Engineer: The target is a Smr domain-containing protein from the Terrabacteria group: MHNLNLMGSNHLPSIDLHGMDRDTARILSKEFLEDQYSLGKRAVVIIHGKGKRVLKQEIHEMLKREKIVQDFFIDFFNDGATIVELIEKTKN

The starting minibinder is: MKKEELKLLVEKKLKKYQEKGKELEDLTKEELIDIFSEVIKKVSEKDAKIIEGIIEFYAENIKENEKIGREVYLNKILREVEKVLNN

Predicted complex (target, then binder):
């Protein structure tokens, strides 16, 4: 059963990084975060997959260092995805 | 209670609201609390009181937190509940 129908997740912007190498995924996800922040979005989804944890770990380390990231956590209903809260644009 | 049972009980309630044509953003405070009603029935009285407090806190702040979206908000509640259940 797909979680999309239960959560209304289609309205959150998302980027799918599965299958990418660590460096490419880090760069693209950082650009994605910055782009969505500039558009005023308050939350986004990063899809990294459930497989090897290398990609998830790389993305989480990047998120810890990003100034526009207020919080992040694994989606309770899909552990192949991380939900990222962004700070409000006017507050920095 | 295991994370998978928590997930199942919550998903069952969410699915019922979805069948009524409601999206997560459309749920009232009472409906958000109801999502956890089966979980509360199945845990110790001590854990139930703690979980009720968590849900009430988040439900009372719905308007101020709608800017980040109900999906984010629900995820936060569920993570706090999971912590109580894994103590």
């Amino acid at each position: 059963m797909h979680n999309l129908n239960l959560m209304g997740s289609n309205h959150l912007p998302s980027i799918d990084l599965h299958g990418m190498d660590r460096d490419t995924a880090r760069i693209l996800s950082k650009e994605f975060l910055e782009d969505q922040y500039s558009l005023g979005k308050r939350a986004v989804v990063i899809i990294h997959g459930k497989g090897k944890r290398v990609l998830k770990q790389e993305i989480h380390e990047m998120l810890k260092r990003e100034k526009i990231v207020q919080d992040f956590f694994i989606d309770f209903f899909n552990d192949g995805a991380t939900i990222v809260e962004l700070i409000e644009k006017t507050k920095n | 209670m295991k994370k998978e049972e928590l997930k199942l009980l919550v998903e069952k309630k969410l699915k019922k609201y979805q069948e009524k044509g409601k999206e997560l953003e459309d749920l009232t405070k009472e409906e958000l609390i109801d999502i956890f009603s089966e979980v509360i029935k199945k845990v110790s009285e001590k854990d139930a009181k703690i979980i009720e407090g968590i849900i009430e806190f988040y439900a009372e702040n719905i308007k101020e937190n709608e800017k980040i979206g109900r999906e984010v908000y629900l995820n936060k509640i569920l993570r706090e509940v999971e912590k109580v259940l894994n103590n």

Where do they meet?

Analyst: Binder helices 1 and 4 lie against the target's loop residues L6, F76 and F77 and its strand residues F73, I83 and E85. The structures and all effects on binding are computed, so treat them as plausible estimates rather than measurements.

Engineer: Take K15H in binder helix 1. The lysine rests against target L6.

Analyst: Predicted affinity holds steady, and the starting design stays the reference. Histidine only grazes target H2 and L4, so the lysine's contact probably matters little here.

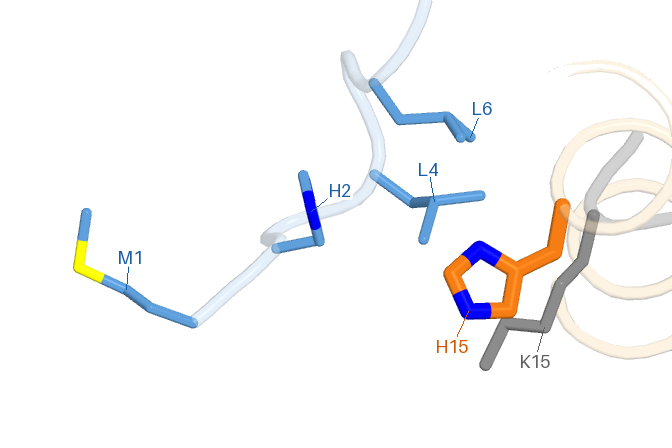
K15H near target H2, L4 and L6, with the old side chain gray, the new one orange and target residues blue. Each close-up shows one of several predicted models, with close polar atoms joined by dashes; the text follows the consensus of the predictions, so the two can differ.

Engineer: What about N75E in helix 4? The asparagine touches target F73 and I83 and hydrogen-bonds to the F76 backbone.

Analyst: Predicted affinity falls. Glutamate keeps those contacts but brings a negative charge close to target D75, and repulsion is the likely cost.

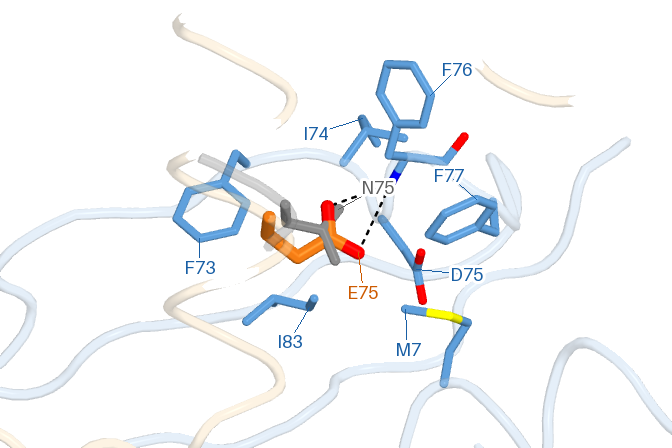
N75E among target F73, D75, F76 and I83.

Engineer: And V72E, on the same helix, where valine leans on target E85?

Analyst: Predicted affinity falls sharply. The binder has no reliable placement, so there are no new contacts to interpret. An acid facing E85 would plausibly be repelled.

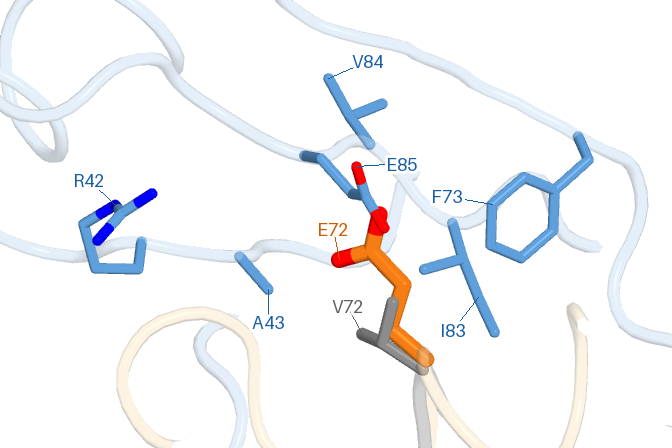
V72E laid onto the earlier design's pose, near target F73, I83 and E85.

Engineer: G69P is in the loop before helix 4. The glycine has no lasting contact with the target.

Analyst: Predicted affinity rises, and this design becomes the reference. Proline nestles against target L12, R42 and A43. Its ring supplies nonpolar surface that glycine lacks, and it may also stiffen the loop.

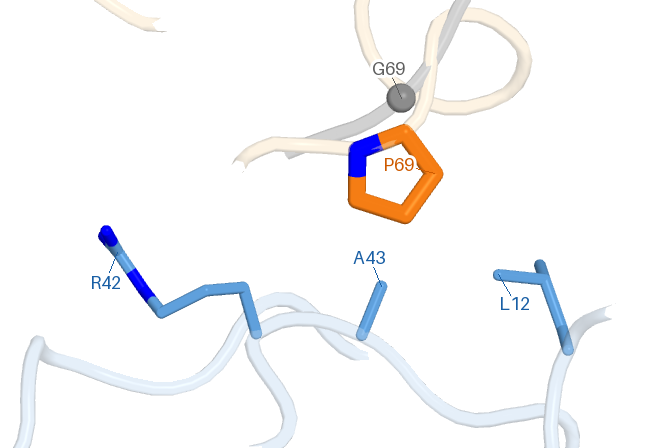
G69P beside target L12, R42 and A43.

Engineer: How does L78A fare? That helix 4 leucine lies against target F76 and F77.

Analyst: Predicted affinity is essentially unchanged, so the swap is set aside. Alanine still touches F76 but misses F77. A large side chain seems unnecessary here.

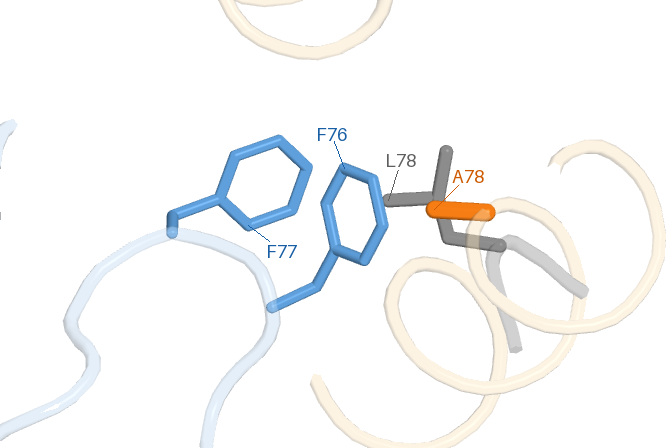
L78A with target F76 and F77.

Engineer: Consider K7R and L14R in helix 1, with E71L in helix 4. On the target, the lysine touches F76 and F77, the leucine M7 and F77, and the glutamate S9 and L12.

Analyst: The reference stands, with predicted affinity about level. Binder R7 adds a hydrogen bond to the target's F76 backbone and a salt bridge to its D79. Binder R14 meets target F77, and L71 meets target I83. Binder Q18 and P69 lose contact with target L6 and R42 respectively, which may offset the gains.

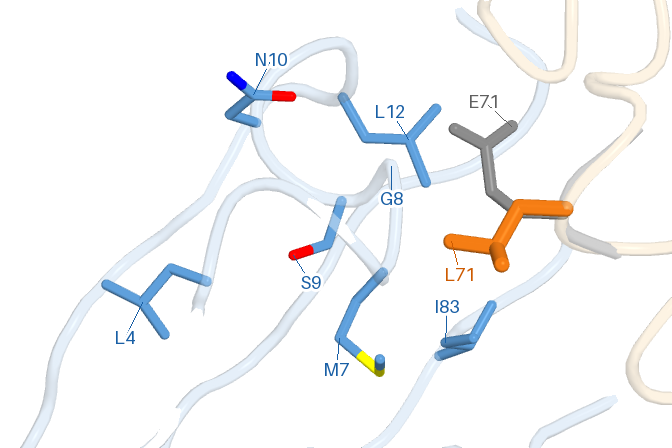
E71L near target S9, L12 and I83.

Engineer: Suppose K7R and L14R come with L78A, whose leucine touches target F76 and F77.

Analyst: Predicted affinity increases, and all three enter the reference. The binder shifts position. Its R7 again bonds to the target's F76 backbone and D79, its R14 hydrogen-bonds to the target's G8 backbone, and its A78 touches both phenylalanines. L78A alone was neutral, so the smaller residue may help the arginines settle, but the credit belongs to the set.

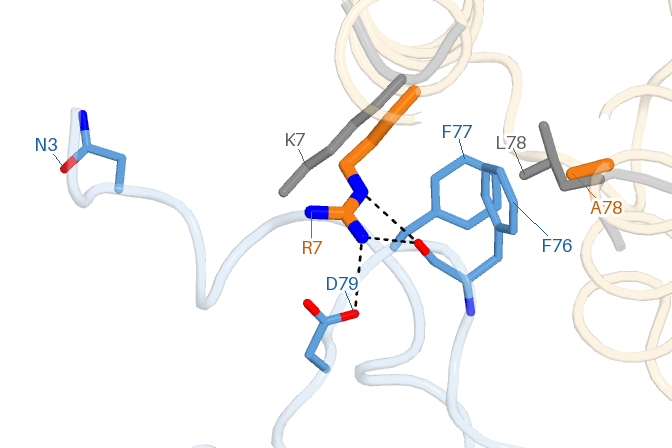
K7R and L78A around target F76, F77 and D79.

Engineer: Now Q18L in helix 1, E66P and I68V in the loop, and E71L. Binder Q18 and E66 have no stable target contacts, I68 touches target R42, and E71 touches target L12 while sitting near target D75.

Analyst: Predicted affinity rises, making this the reference. On the target, the new L18 reaches L6, V68 keeps R42, and L71 fits against M7, S9 and I83. Binder P66 stays clear. Removing an acid near D75 and adding hydrophobic contact could both help, though no swap is isolated.

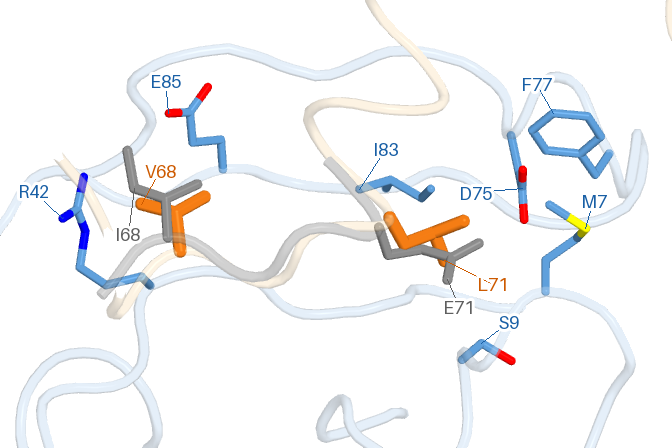
E71L and I68V with target M7, S9, R42, D75 and I83.

Engineer: What happens with R14F, L18V and the loop swap K67W? Binder R14 now touches target L6 and M7 and hydrogen-bonds to that L6's backbone. Binder L18 also touches target L6, while K67 only brushes target R42.

Analyst: Predicted affinity decreases. Phenylalanine keeps the packing but its side chain cannot make that hydrogen bond. The shorter valine hardly reaches target L6, and tryptophan still just brushes R42. A looser hold on the target's N-terminal loop may be responsible.

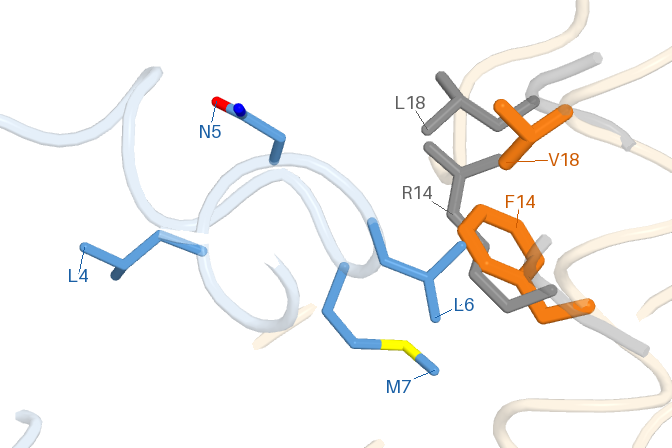
R14F and L18V beside target L6 and M7.

Engineer: In helix 4, take L71K, V72Y and R79I. The leucine contacts target M7, S9 and I83, the valine target E85, and the arginine target F73.

Analyst: There is a large fall in predicted affinity. Lysine forms a salt bridge with target D75, tyrosine hydrogen-bonds to E85, and isoleucine keeps F73. But the binder moves, the leucine's packing is gone, and binder E11 and R14 come away from target L6. The new polar bonds apparently cannot make up for that.

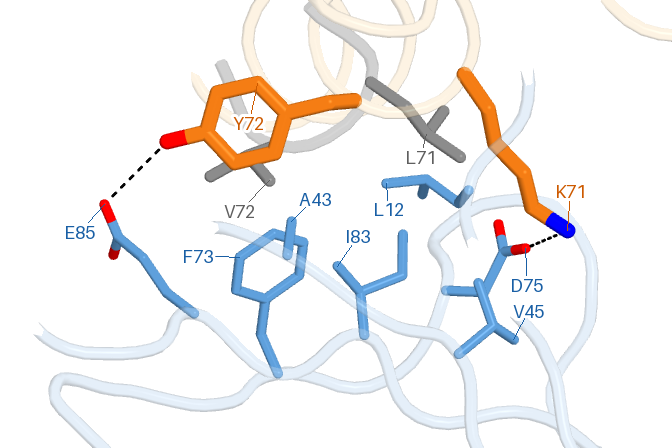
L71K and V72Y near target D75, I83 and E85.

Engineer: How about R7K, the loop swap L24F, and L71I? Binder R7 touches target F76 and F77 and bonds to the F76 backbone and D79. L24 skims target M7, and L71 touches target M7, S9 and I83.

Analyst: Predicted affinity falls. Lysine contacts target F77 and bonds to its backbone, without the D79 bridge. Phenylalanine meets target G8, and isoleucine moves to target G8, L12 and F77. Helix 1 also loses contacts with target L6. Either the missing bridge or the altered fit could contribute.

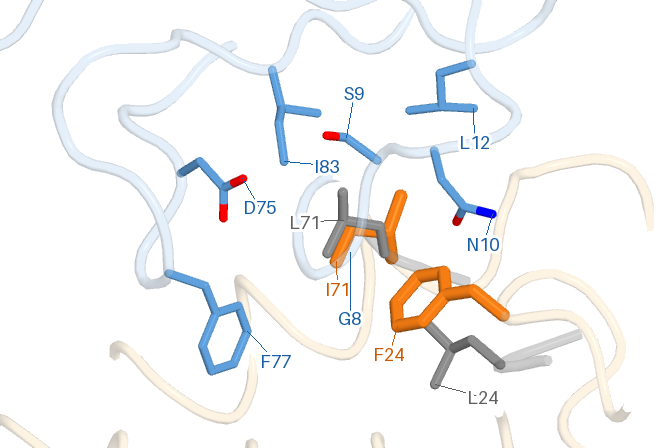
L71I and L24F near target G8, L12 and F77.

Engineer: And R7H alone, replacing the arginine that contacts target F76, F77 and D79?

Analyst: This lowers predicted affinity. Histidine touches only F76, with neither the backbone hydrogen bond nor the salt bridge. Being shorter and mostly uncharged, it is probably a poor partner for D79.

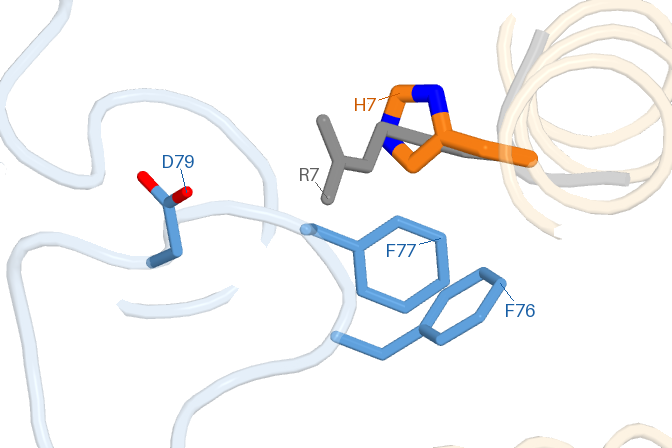
R7H with target F76, F77 and D79.

Engineer: R7L puts a hydrophobic side chain in that arginine's place, by the same phenylalanines and aspartate.

Analyst: Predicted affinity decreases. Leucine lies against both target rings but makes neither polar bond. Together with the histidine result, this suggests that arginine contributes more than packing.

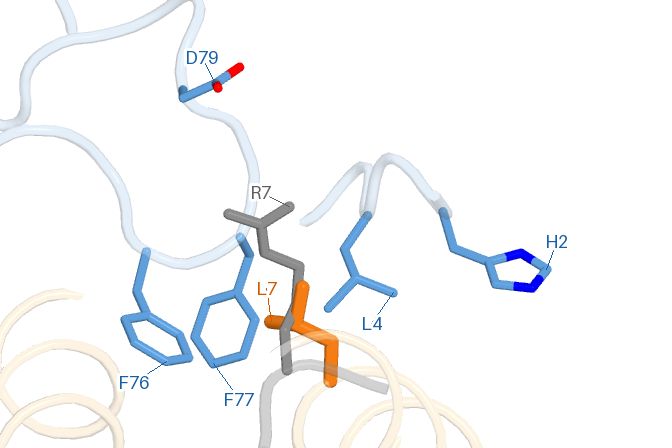
R7L beside target F76, F77 and D79.

Engineer: What of R7K with V68I and L74A? Besides the arginine's contacts with target F76, F77 and D79, the valine touches target R42, and the helix 4 leucine touches target M7 and F77.

Analyst: Predicted affinity falls below the reference. Lysine bonds to the target's F77 backbone but misses D79, isoleucine keeps R42, and alanine scarcely reaches M7 or F77. The lost salt bridge and the thinner hydrophobic packing are both plausible causes.

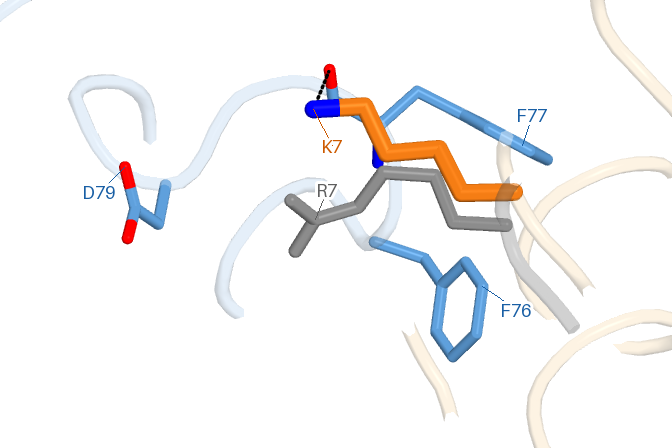
R7K near target F76, F77 and D79.

Engineer: Take R7K, K67Y, L71H and A78I. On the target, the arginine holds F76, F77 and D79, the lysine grazes R42, the leucine touches M7, S9 and I83, and the alanine touches F76.

Analyst: Predicted affinity decreases steeply. Lysine keeps only the packing on the two rings, tyrosine still grazes R42, and isoleucine touches both rings. Histidine gains contacts, including hydrogen bonds to target D75 and the M7 backbone. Burying a polar ring may be costly, but the contacts don't explain so large a fall.

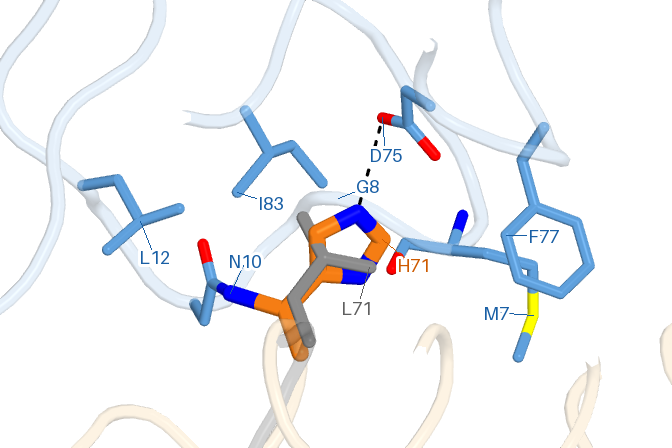
L71H among target M7, G8, D75, F77 and I83.

Engineer: And R7K with L18Q, V68F and P69A? The arginine engages target F76, F77 and D79, the leucine target L6, the valine target R42, and the proline target L12, R42 and A43.

Analyst: Predicted affinity falls a long way. Lysine stays on the rings without the polar bonds, glutamine has no lasting contact, phenylalanine hardly meets R42, and alanine retains only L12. The interface probably weakens in several places at once.

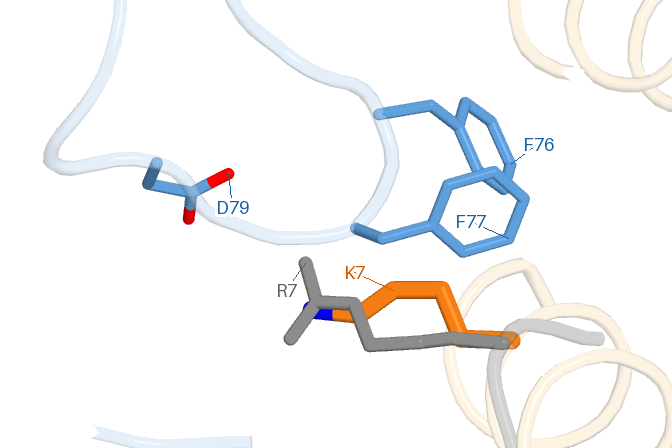
R7K by target F76, F77 and D79.

Engineer: Which design is best overall?

Analyst: The reference carrying K7R, L14R, Q18L, E66P, I68V, G69P, E71L and L78A. Its predicted affinity is far above the start's, and its interface is modelled with confidence: MKKEELRLLVEKKRKKYLEKGKELEDLTKEELIDIFSEVIKKVSEKDAKIIEGIIEFYAENIKENPKVPRLVYLNKIAREVEKVLNN

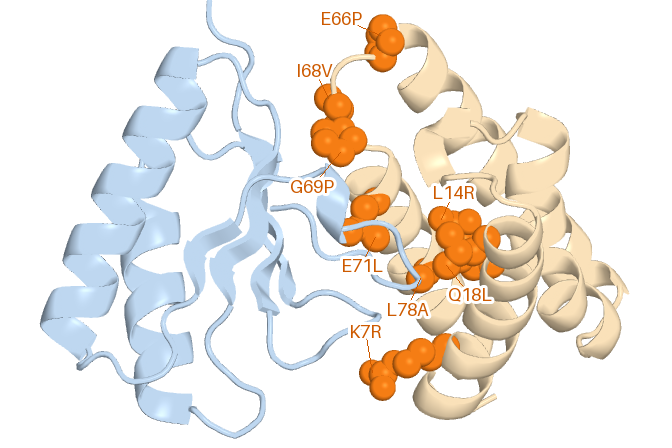
The final complex, with the target pale blue, the binder pale orange and side chains that differ from the start as orange spheres.

Engineer: So what does this target want from a binder?

Analyst: The predictions favor covering target F76 and F77 with helices 1 and 4. Arginine at binder position 7 suits this spot, packing on the rings while bonding to the backbone and target D79. They also favor proline at binder 69, against target L12, R42 and A43. These two choices have support from single swaps.

With less certainty, since the swaps came in groups, they favor binder R14 and L18 against target L6, and leucines at binder 71 and 74 around target M7. Alanine is enough at binder 78.

They disfavor acids at binder 72 and 75, near target E85 and D75, and histidine or leucine at binder 7. Designs with lysine at binder 7, or lysine or histidine at binder 71, also have lower predicted affinity, though always alongside other swaps. At 71, a snug nonpolar fit appears preferable to extra polar bonds.